# Reading an antibody interface with a carrier domain

Target, a carrier domain-containing protein from Actinomycetes (possibly one domain of it): MKERLAELVSESCDGQVSAAEVMAATVPLSYIGVTSLAQMRLIDALEREYGVEIDLGGDVSFLDSLDGLAAWVSAAR

Starting antibody Fv: VH: EVQLVESGGGLVQPGGSLRLSCAASGFTFRYAEMNWVRQAPGKGLEWVSWIINVGGNKYYADSVKGRFTISRDNAKNSLSLQMNSLRDEDTAVYYCARTGLLGTSPEFNVWGQGTTVTVSS VL: DIQMTQSPSSVSASVGDRVTITCRASQGISKYLAWYQQKPGKAPKFLIYAASYLLSGVPSRFSGSGSGTDFTLTISSLQPEDFATYYCLQFSEYVFTFGGGTKVEIK

The predicted pose of the binder on its target:
Amino acid sequence: MKERLAELVSESCDGQVSAAEVMAATVPLSYIGVTSLAQMRLIDALEREYGVEIDLGGDVSFLDSLDGLAAWVSAAR
Amino acid sequence: EVQLVESGGGLVQPGGSLRLSCAASGFTFRYAEMNWVRQAPGKGLEWVSWIINVGGNKYYADSVKGRFTISRDNAKNSLSLQMNSLRDEDTAVYYCARTGLLGTSPEFNVWGQGTTVTVSS
Amino acid sequence: DIQMTQSPSSVSASVGDRVTITCRASQGISKYLAWYQQKPGKAPKFLIYAASYLLSGVPSRFSGSGSGTDFTLTISSLQPEDFATYYCLQFSEYVFTFGGGTKVEIK
Repeated sequence: MKERLAELVSESCDGQVSAAEVMAATVPLSYIGVTSLAQMRLIDALEREYGVEIDLGGDVSFLDSLDGLAAWVSAAR
Repeated sequence: EVQLVESGGGLVQPGGSLRLSCAASGFTFRYAEMNWVRQAPGKGLEWVSWIINVGGNKYYADSVKGRFTISRDNAKNSLSLQMNSLRDEDTAVYYCARTGLLGTSPEFNVWGQGTTVTVSS
Repeated sequence: DIQMTQSPSSVSASVGDRVTITCRASQGISKYLAWYQQKPGKAPKFLIYAASYLLSGVPSRFSGSGSGTDFTLTISSLQPEDFATYYCLQFSEYVFTFGGGTKVEIK
């Protein structure tokens, strides 16, 4: 699960942050170069992968860590 | 309070150079994505350049590529725009902006007051 | 670069009127579009992100819609403070592009 999420993050960055860098991160993803543009692309990827709509007006802080993404996916299943 | 303050505008001749600065306060500058946006007198907005927080990646509008260089000094909380080979069409008010397209609400779009660059013989 | 065609370039309207402003992208940009308001002598104010999401503090009379290439900003009942110039911005790529602007003037 985390490996797939790290791939989605890296793809949303056009590979500028690698999946390995995402897996190794000990700080928020935005601190290692996951830009606001990449976060928007990641939302689209998550919506396609899991068939849900993410409320952009709500709390989207889960996008800023691999653990947050994993917890969000687990709750969505 | 989040603030961005531009400086360094002035009158310069075509072919000249000018360096703009933007002082940032009230947020963690080194993690922010920063932009320059300009507006010619009586005209619309034109995005000029974007710099991300890590890796130093820099992006430019075609109209300024090769002439302008965006940079940041995270220790001094400052953004800069080095403008070389200036042309009449570069005359504008230049804004620095933190462009928060997503994320938490404190990271939303903040603009400075602008600094005026006039390129004239 | 992606071209943004914004129309109309200006509109004359009265208080209470419904105003519709459009932006068309030269290629698909999904929902990666923002709307800004600018009053004379002021920096732009961010109104709407991701085509349709109002920022906190933006009046509910503002709404945005669209995806792909065609986008609309609507002011459902124009107020005196809404006379301004409005811009769209695409942010679907690493090079951002504003529309040409729409000036909303009092009739």

The site combines a helical surface, including S36, L37, Q39, M40, R41 and D44, with loop residues such as D14, Q16, T35 and L56. Target residues have no prefix, while antibody residues carry H: for the heavy chain or L: for the light, numbered sequentially along each chain.

All structures here are models, and every effect on binding is a computed estimate that no experiment has checked. Each variant is built from and compared with the reference, the best design so far, which is initially the starting Fv.

## Around target S36 and M40

Q: H:E33 lies against T35 and hydrogen-bonds to S36, H:L101 touches S36, and H:L102 rests on Q39, M40 and I43. What does H:E33T + H:L101I + H:L102T do?

A: The variant ranks lower and is dropped. The model cannot place it reliably, so its contacts are unknown. All three new side chains branch close to the backbone and may fit poorly, but their effects cannot be separated.

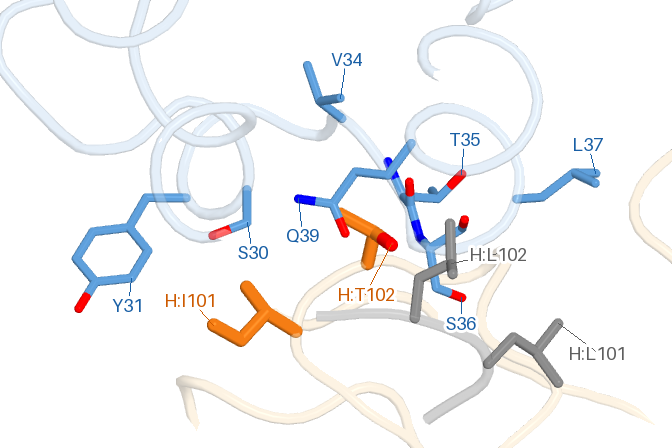
H:L102T and H:L101I are overlaid on the reference pose near T35, S36 and Q39, with old side chains gray, new ones orange and target residues blue. These views use one predicted model apiece and draw its polar contacts as dashes; some don't hold up in repeat predictions, and the text doesn't count them.

Q: H:E33 hydrogen-bonds to both the backbone and the side chain of S36. How does H:E33S fare alone?

A: Predicted affinity decreases sharply, and the glutamate stays. No dependable pose emerges. Serine can form hydrogen bonds, but it is uncharged and probably too short to reach S36 as the carboxylate does.

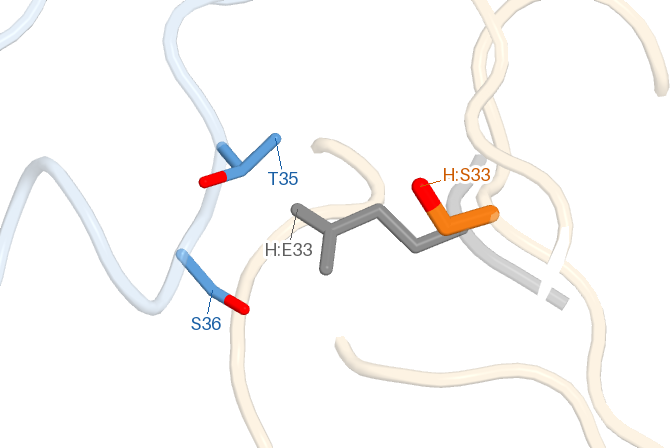
H:E33S is overlaid on the reference pose beside T35 and S36.

Q: L:Y32 contacts M40 and hydrogen-bonds to D44, L:A50 grazes M40 and L56, and L:Y53 leans on L56. What follows from L:Y32F + L:A50T + L:Y53M?

A: The combination is predicted to impair binding and is set aside. Its placement is uncertain. Phenylalanine lacks the hydroxyl that bonds to D44, a plausible cost, though either of the other mutations could contribute.

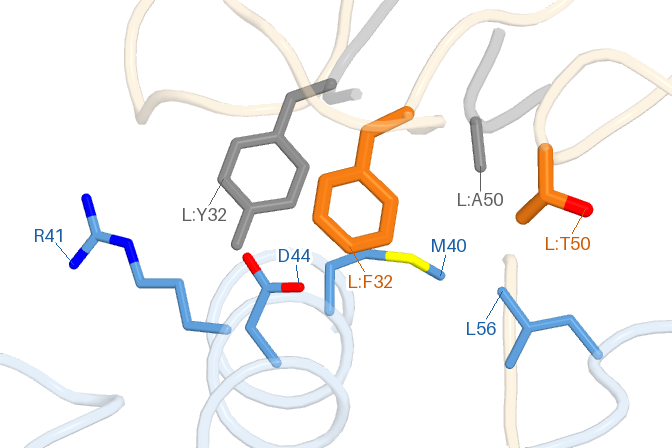
L:Y32F and L:A50T appear with M40, R41, D44 and L56.

## CDR-H2 and the loops around it

Q: H:N53 hydrogen-bonds to the backbone of S30. What is the effect of H:N53S?

A: Predicted affinity is about unchanged, so the reference stands. Serine only brushes S30, and L:Y32 loses its packing against D44. The asparagine's hydrogen bond apparently adds little here, perhaps because water can replace it.

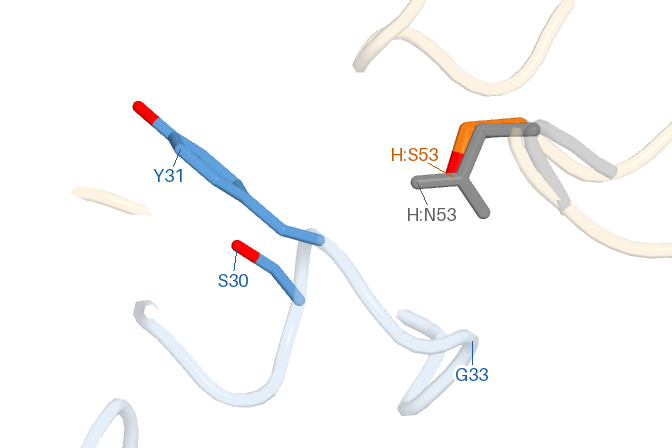
H:N53S is shown with target S30, Y31 and G33.

Q: H:E33 engages T35 and S36, H:Y59 hydrogen-bonds to Q16, and L:Y53 touches L56. Where does H:E33S + H:Y59L + L:Y53P rank?

A: It ranks far lower and is discarded, with no trustworthy pose. H:E33S causes a large drop by itself and may be explanation enough, so this variant says little about the other two positions.

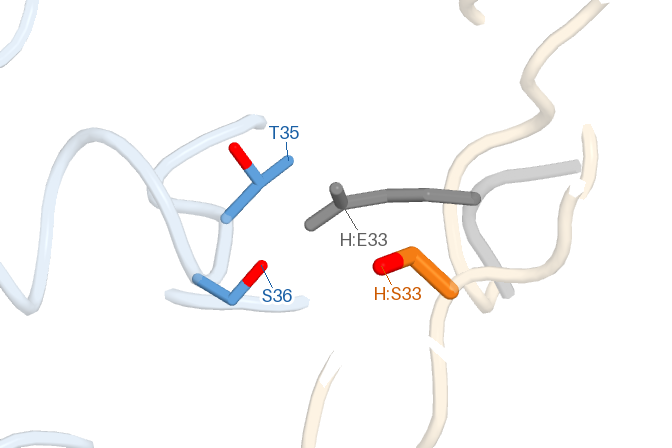
H:E33S is shown next to T35 and S36.

Q: H:Y31 lies against target Y31, H:W50 covers T35 and L37, and H:N53 bonds to the S30 backbone. What happens with H:Y31E + H:W50R + H:N53V?

A: This set is predicted to destabilize the complex and is not kept. The model settles on no clear arrangement. Replacing two aromatic rings with charged groups may sacrifice packing, and burying a charge without a partner is generally costly.

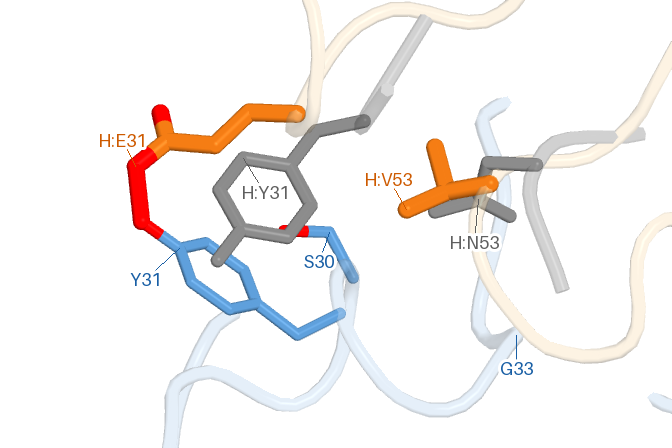
H:N53V and H:Y31E appear beside target S30, Y31 and G33.

Q: H:W50 meets T35 and L37, H:L101 meets S36, and L:K31 forms a salt bridge with E47. How does H:W50L + H:L101Q + L:K31M compare?

A: It comes out behind in the prediction, leaving the reference in place. Its contacts cannot be read reliably. Leucine offers less surface than tryptophan and methionine cannot form a salt bridge, but neither change is tested alone.

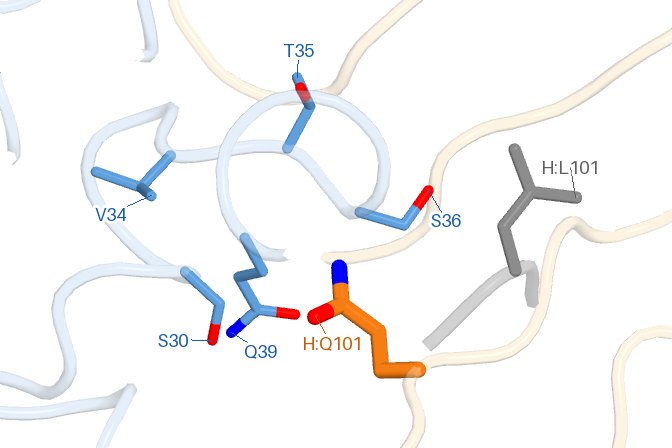
H:L101Q is overlaid on the reference pose near T35, S36 and Q39.

Q: H:E33 and H:L101 both contact S36, L:K31 pairs with E47, and L:F91 rests on M40. What comes of H:E33Y + H:L101Q + L:K31Y + L:F91V?

A: Predicted affinity decreases greatly, and the variant is rejected without a well-defined pose. Tyrosine may be too bulky for the glutamate's place. Every replacement of H:E33 so far accompanies a loss, although only serine isolates that position.

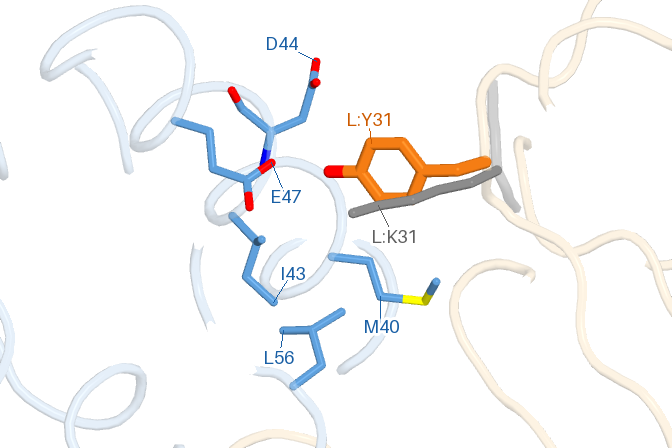
L:K31Y is drawn with M40, I43, D44, E47 and L56.

Q: H:V54 sits against I32, and H:L102 against Q39, M40 and I43. What does H:V54H + H:L102Q change?

A: The variant ranks about level with the reference, which is retained. The pose shifts: histidine skims target Y31 and G33, while glutamine finds no lasting partner. H:W50 leaves L37, and the hydrogen bonds from H:N57 to Q16 and L:Y94 to D14 disappear. The contacts do not explain why this costs so little.

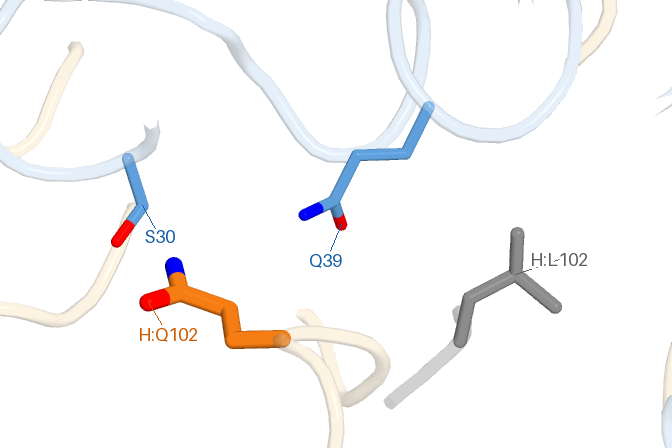
H:L102Q is shown near S30 and Q39, with the earlier binder overlaid on the new pose.

## The CDR3 loops and the rim of the site

Q: H:G100, in CDR-H3, has no persistent contact with the target. What does H:G100H do?

A: It is predicted to stabilize the complex greatly and becomes the reference. Histidine settles against S36 and hydrogen-bonds to Q39, while H:L102 loses contact with I43. The ring probably fills space that glycine leaves empty, with nitrogens suited to these polar neighbors. As the only mutation, it earns the credit.

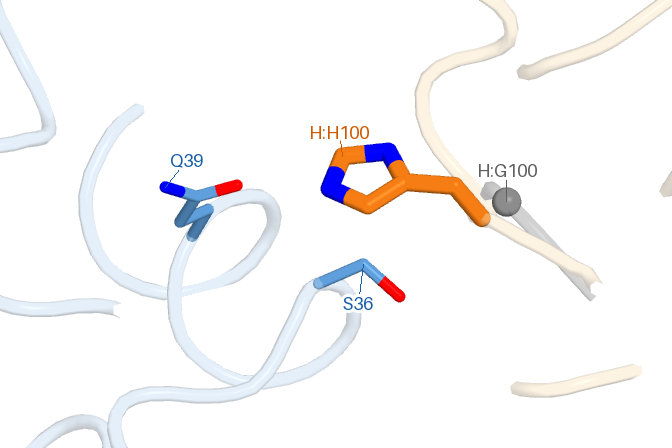
H:G100H is shown with S36 and Q39.

Q: L:S92 lightly touches R41, and L:E93 grazes L37 and R41. How does L:S92L + L:E93D fare?

A: Predicted affinity increases, and both mutations enter the reference. L:L92 makes only glancing contact with L37 and R41. L:D93 forms a salt bridge with R41, although it also sits near the negatively charged D14. The attraction may outweigh the repulsion, but the leucine could contribute too.

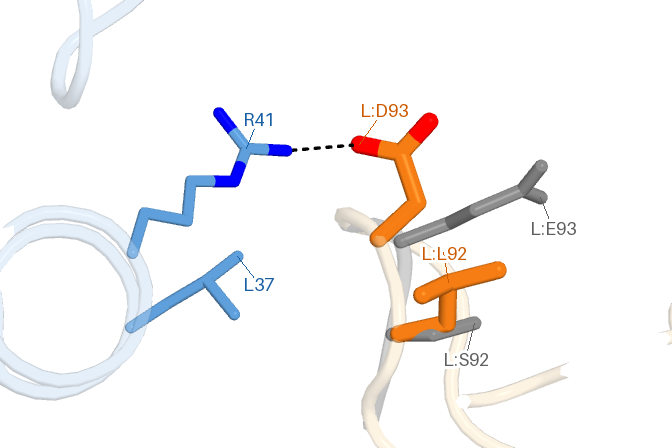
L:E93D and L:S92L appear beside L37 and R41.

Q: H:W50 covers T35 and L37, H:Y59 bonds to Q16, L:Y53 lies over L56 and G57, and L:F91 meets M40. What results from H:W50N + H:Y59L + L:Y53P + L:F91I?

A: The variant comes out far behind in the prediction and is dropped. L:P53 still reaches L56 and L:I91 still reaches M40, but H:N50 and H:L59 hold no steady contact. H:N53 loses its bond to S30, H:V54 its packing against I32, and L:Y32 its packing against D44, although L:Y94 picks up T35. Removing four aromatic rings together probably loosens the fit across the site.

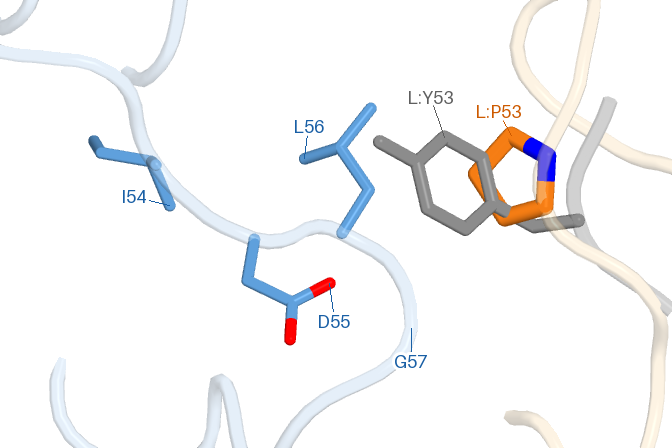
L:Y53P is drawn with I54, D55, L56 and G57.

Q: H:R30, in CDR-H1, makes no sustained contact with the target. What is the effect of H:R30I?

A: Predicted affinity stays about the same, and the mutation is not adopted. Isoleucine finds no partner either, which probably explains why exchanging a charged side chain for a hydrophobic one matters so little.

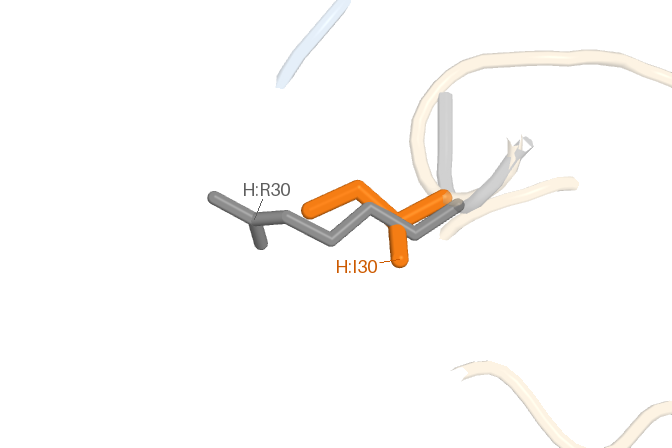
H:R30I is shown with no target residue near enough to draw.

Q: H:H100 rests on S36, L:S52 has no regular partner, L:F91 touches M40, and L:D93 pairs with R41 near D14. Where does H:H100G + L:S52K + L:F91V + L:D93E land?

A: It is predicted to impair binding severely, so the reference holds. H:G100, L:K52 and L:E93 merely brush S36, E53 and R41, respectively. L:V91 still meets M40, which gains contact with H:L101 but loses L:A50. Given the earlier gain from H:G100H, removing the histidine is the likeliest cause, though the others may add to it.

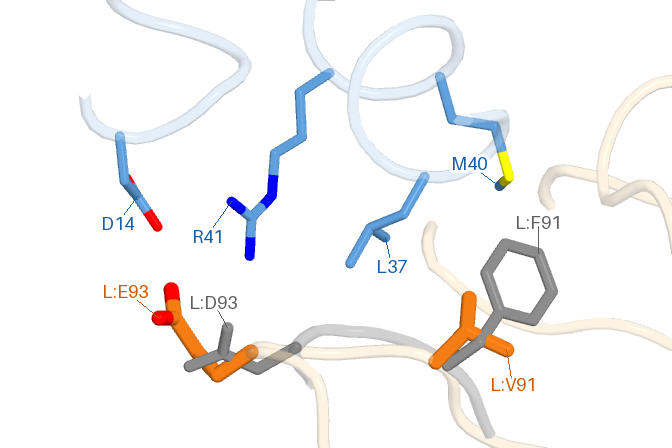
L:D93E and L:F91V appear with D14, L37, M40 and R41.

## From target Q16 to L37

Q: H:I52 lies against T35, while H:G55 and H:T99 have no stable target contacts. What does H:I52T + H:G55N + H:T99I bring?

A: The variant ranks higher and becomes the reference. H:T52 keeps the T35 contact, H:N55 has no steady partner, and H:I99 just reaches S36. Nearby, H:N53 gains a hydrogen bond to the V34 backbone, and H:V54 gains packing against target Y31. The benefit may come indirectly from how CDR-H2 sits, and no single mutation can claim it.

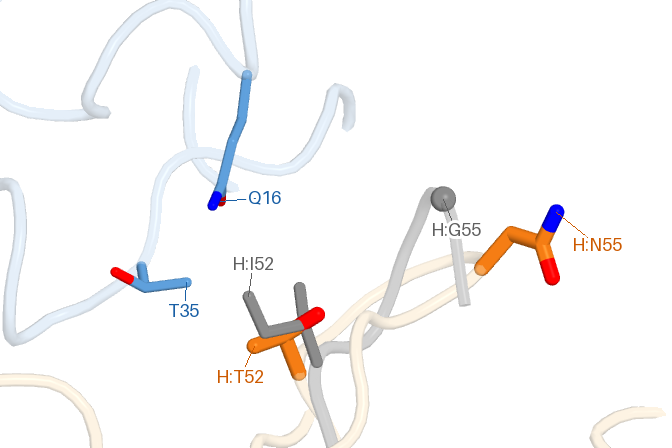
H:I52T and H:G55N are shown with Q16 and T35.

Q: H:N55 and H:F108 lack steady target contacts, H:T104 grazes V60, and L:D93 pairs with R41 close to D14. How does H:N55L + H:T104G + H:F108E + L:D93E compare?

A: It is predicted to improve binding, and all four mutations are carried forward. H:L55 nestles against Q16 and G33, H:G104 and H:E108 have no lasting contacts, and L:E93 skims L37 and R41. L:Y94 gains packing against R41, while H:L101 loses its packing against S36. The salt bridge from L:D93 is gone, as are those from L:K31 to D44 and E47. New packing and less repulsion near D14 may outweigh these losses.

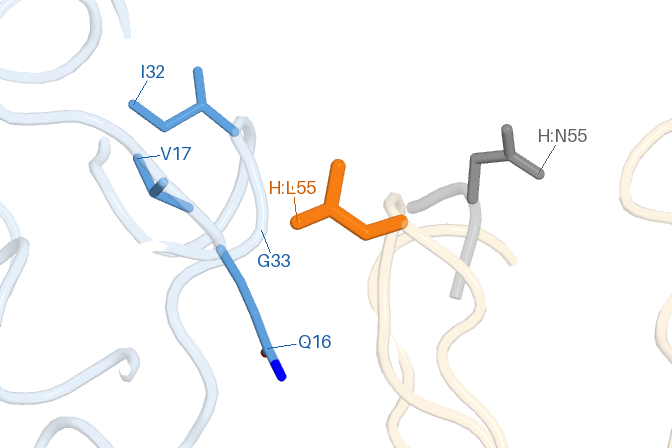
H:N55L is drawn with Q16, V17, I32 and G33.

Q: H:L101 touches L37 and hydrogen-bonds to S36 through its own backbone. What happens with H:L101Y?

A: The two designs come out about even in the prediction, and leucine stays. Tyrosine keeps the backbone bond but loses the L37 contact, and L:Y94 loses its packing against R41. A backbone bond needs no particular side chain, which may explain the tolerance.

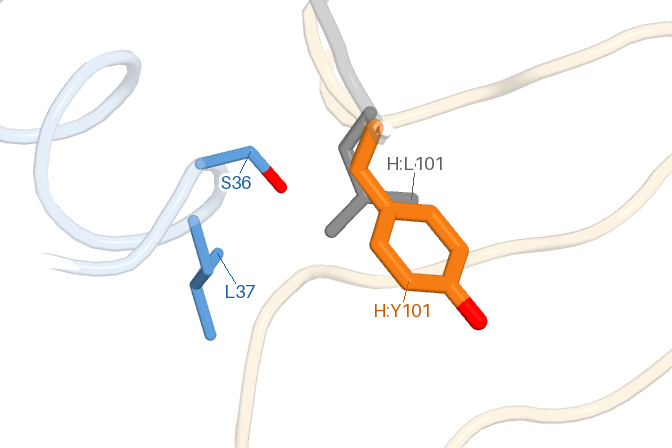
H:L101Y appears beside S36 and L37.

## The loop at target L56

Q: L:Y53 lies across L56 and G57. What does L:Y53F do?

A: Predicted affinity is essentially unchanged, and the reference keeps its tyrosine. Phenylalanine covers the same residues, although L:Y94 again loses its packing against R41. The ring seems to supply this contact with little help from the hydroxyl.

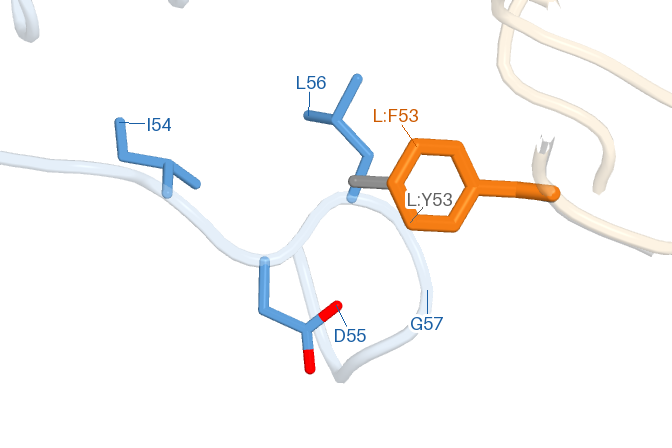
L:Y53F is shown with I54, D55, L56 and G57.

## The whole interface

The best design overall is the reference that results from H:N55L + H:T104G + H:F108E + L:D93E. It differs from the starting Fv by H:I52T + H:G55L + H:T99I + H:G100H + H:T104G + H:F108E + L:S92L. It ranks far higher than the start, and its interface is modeled with confidence.

Final sequence: VH: EVQLVESGGGLVQPGGSLRLSCAASGFTFRYAEMNWVRQAPGKGLEWVSWITNVLGNKYYADSVKGRFTISRDNAKNSLSLQMNSLRDEDTAVYYCARIHLLGGSPEENVWGQGTTVTVSS VL: DIQMTQSPSSVSASVGDRVTITCRASQGISKYLAWYQQKPGKAPKFLIYAASYLLSGVPSRFSGSGSGTDFTLTISSLQPEDFATYYCLQFLEYVFTFGGGTKVEIK

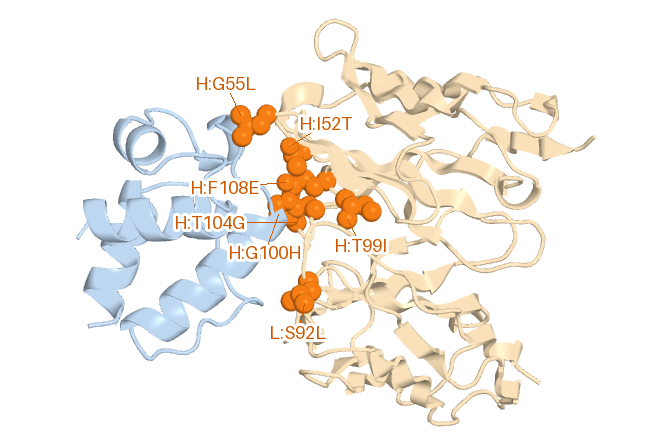
The final complex is shown with the target pale blue, the binder pale orange and side chains that differ from the start as orange spheres.

The predictions most clearly favor polar side chains that reach the region around S36. Single mutations support both H:E33, which hydrogen-bonds to that residue's backbone and side chain, and H:H100, which rests against it. The histidine's bond to Q39 does not persist in the final model.

Around this center, the favored designs keep aromatic residues: H:W50 on T35 and L37, L:Y32 on M40 and D44, H:Y59 at Q16, and L:F91. Evidence for these comes only from combined mutations, as does support for threonine at H:52 and leucine at H:55. L:Y49 at L56 and L:Y94 at D14, L37 and R41 also carry modeled contacts but are never varied.

The predictions tolerate H:R30I, H:N53S, H:L101Y and L:Y53F, and they do not require salt bridges to R41 or E47. They disfavor shortening H:E33 to serine, leaving glycine at H:100, and stripping several aromatic rings from the interface at once.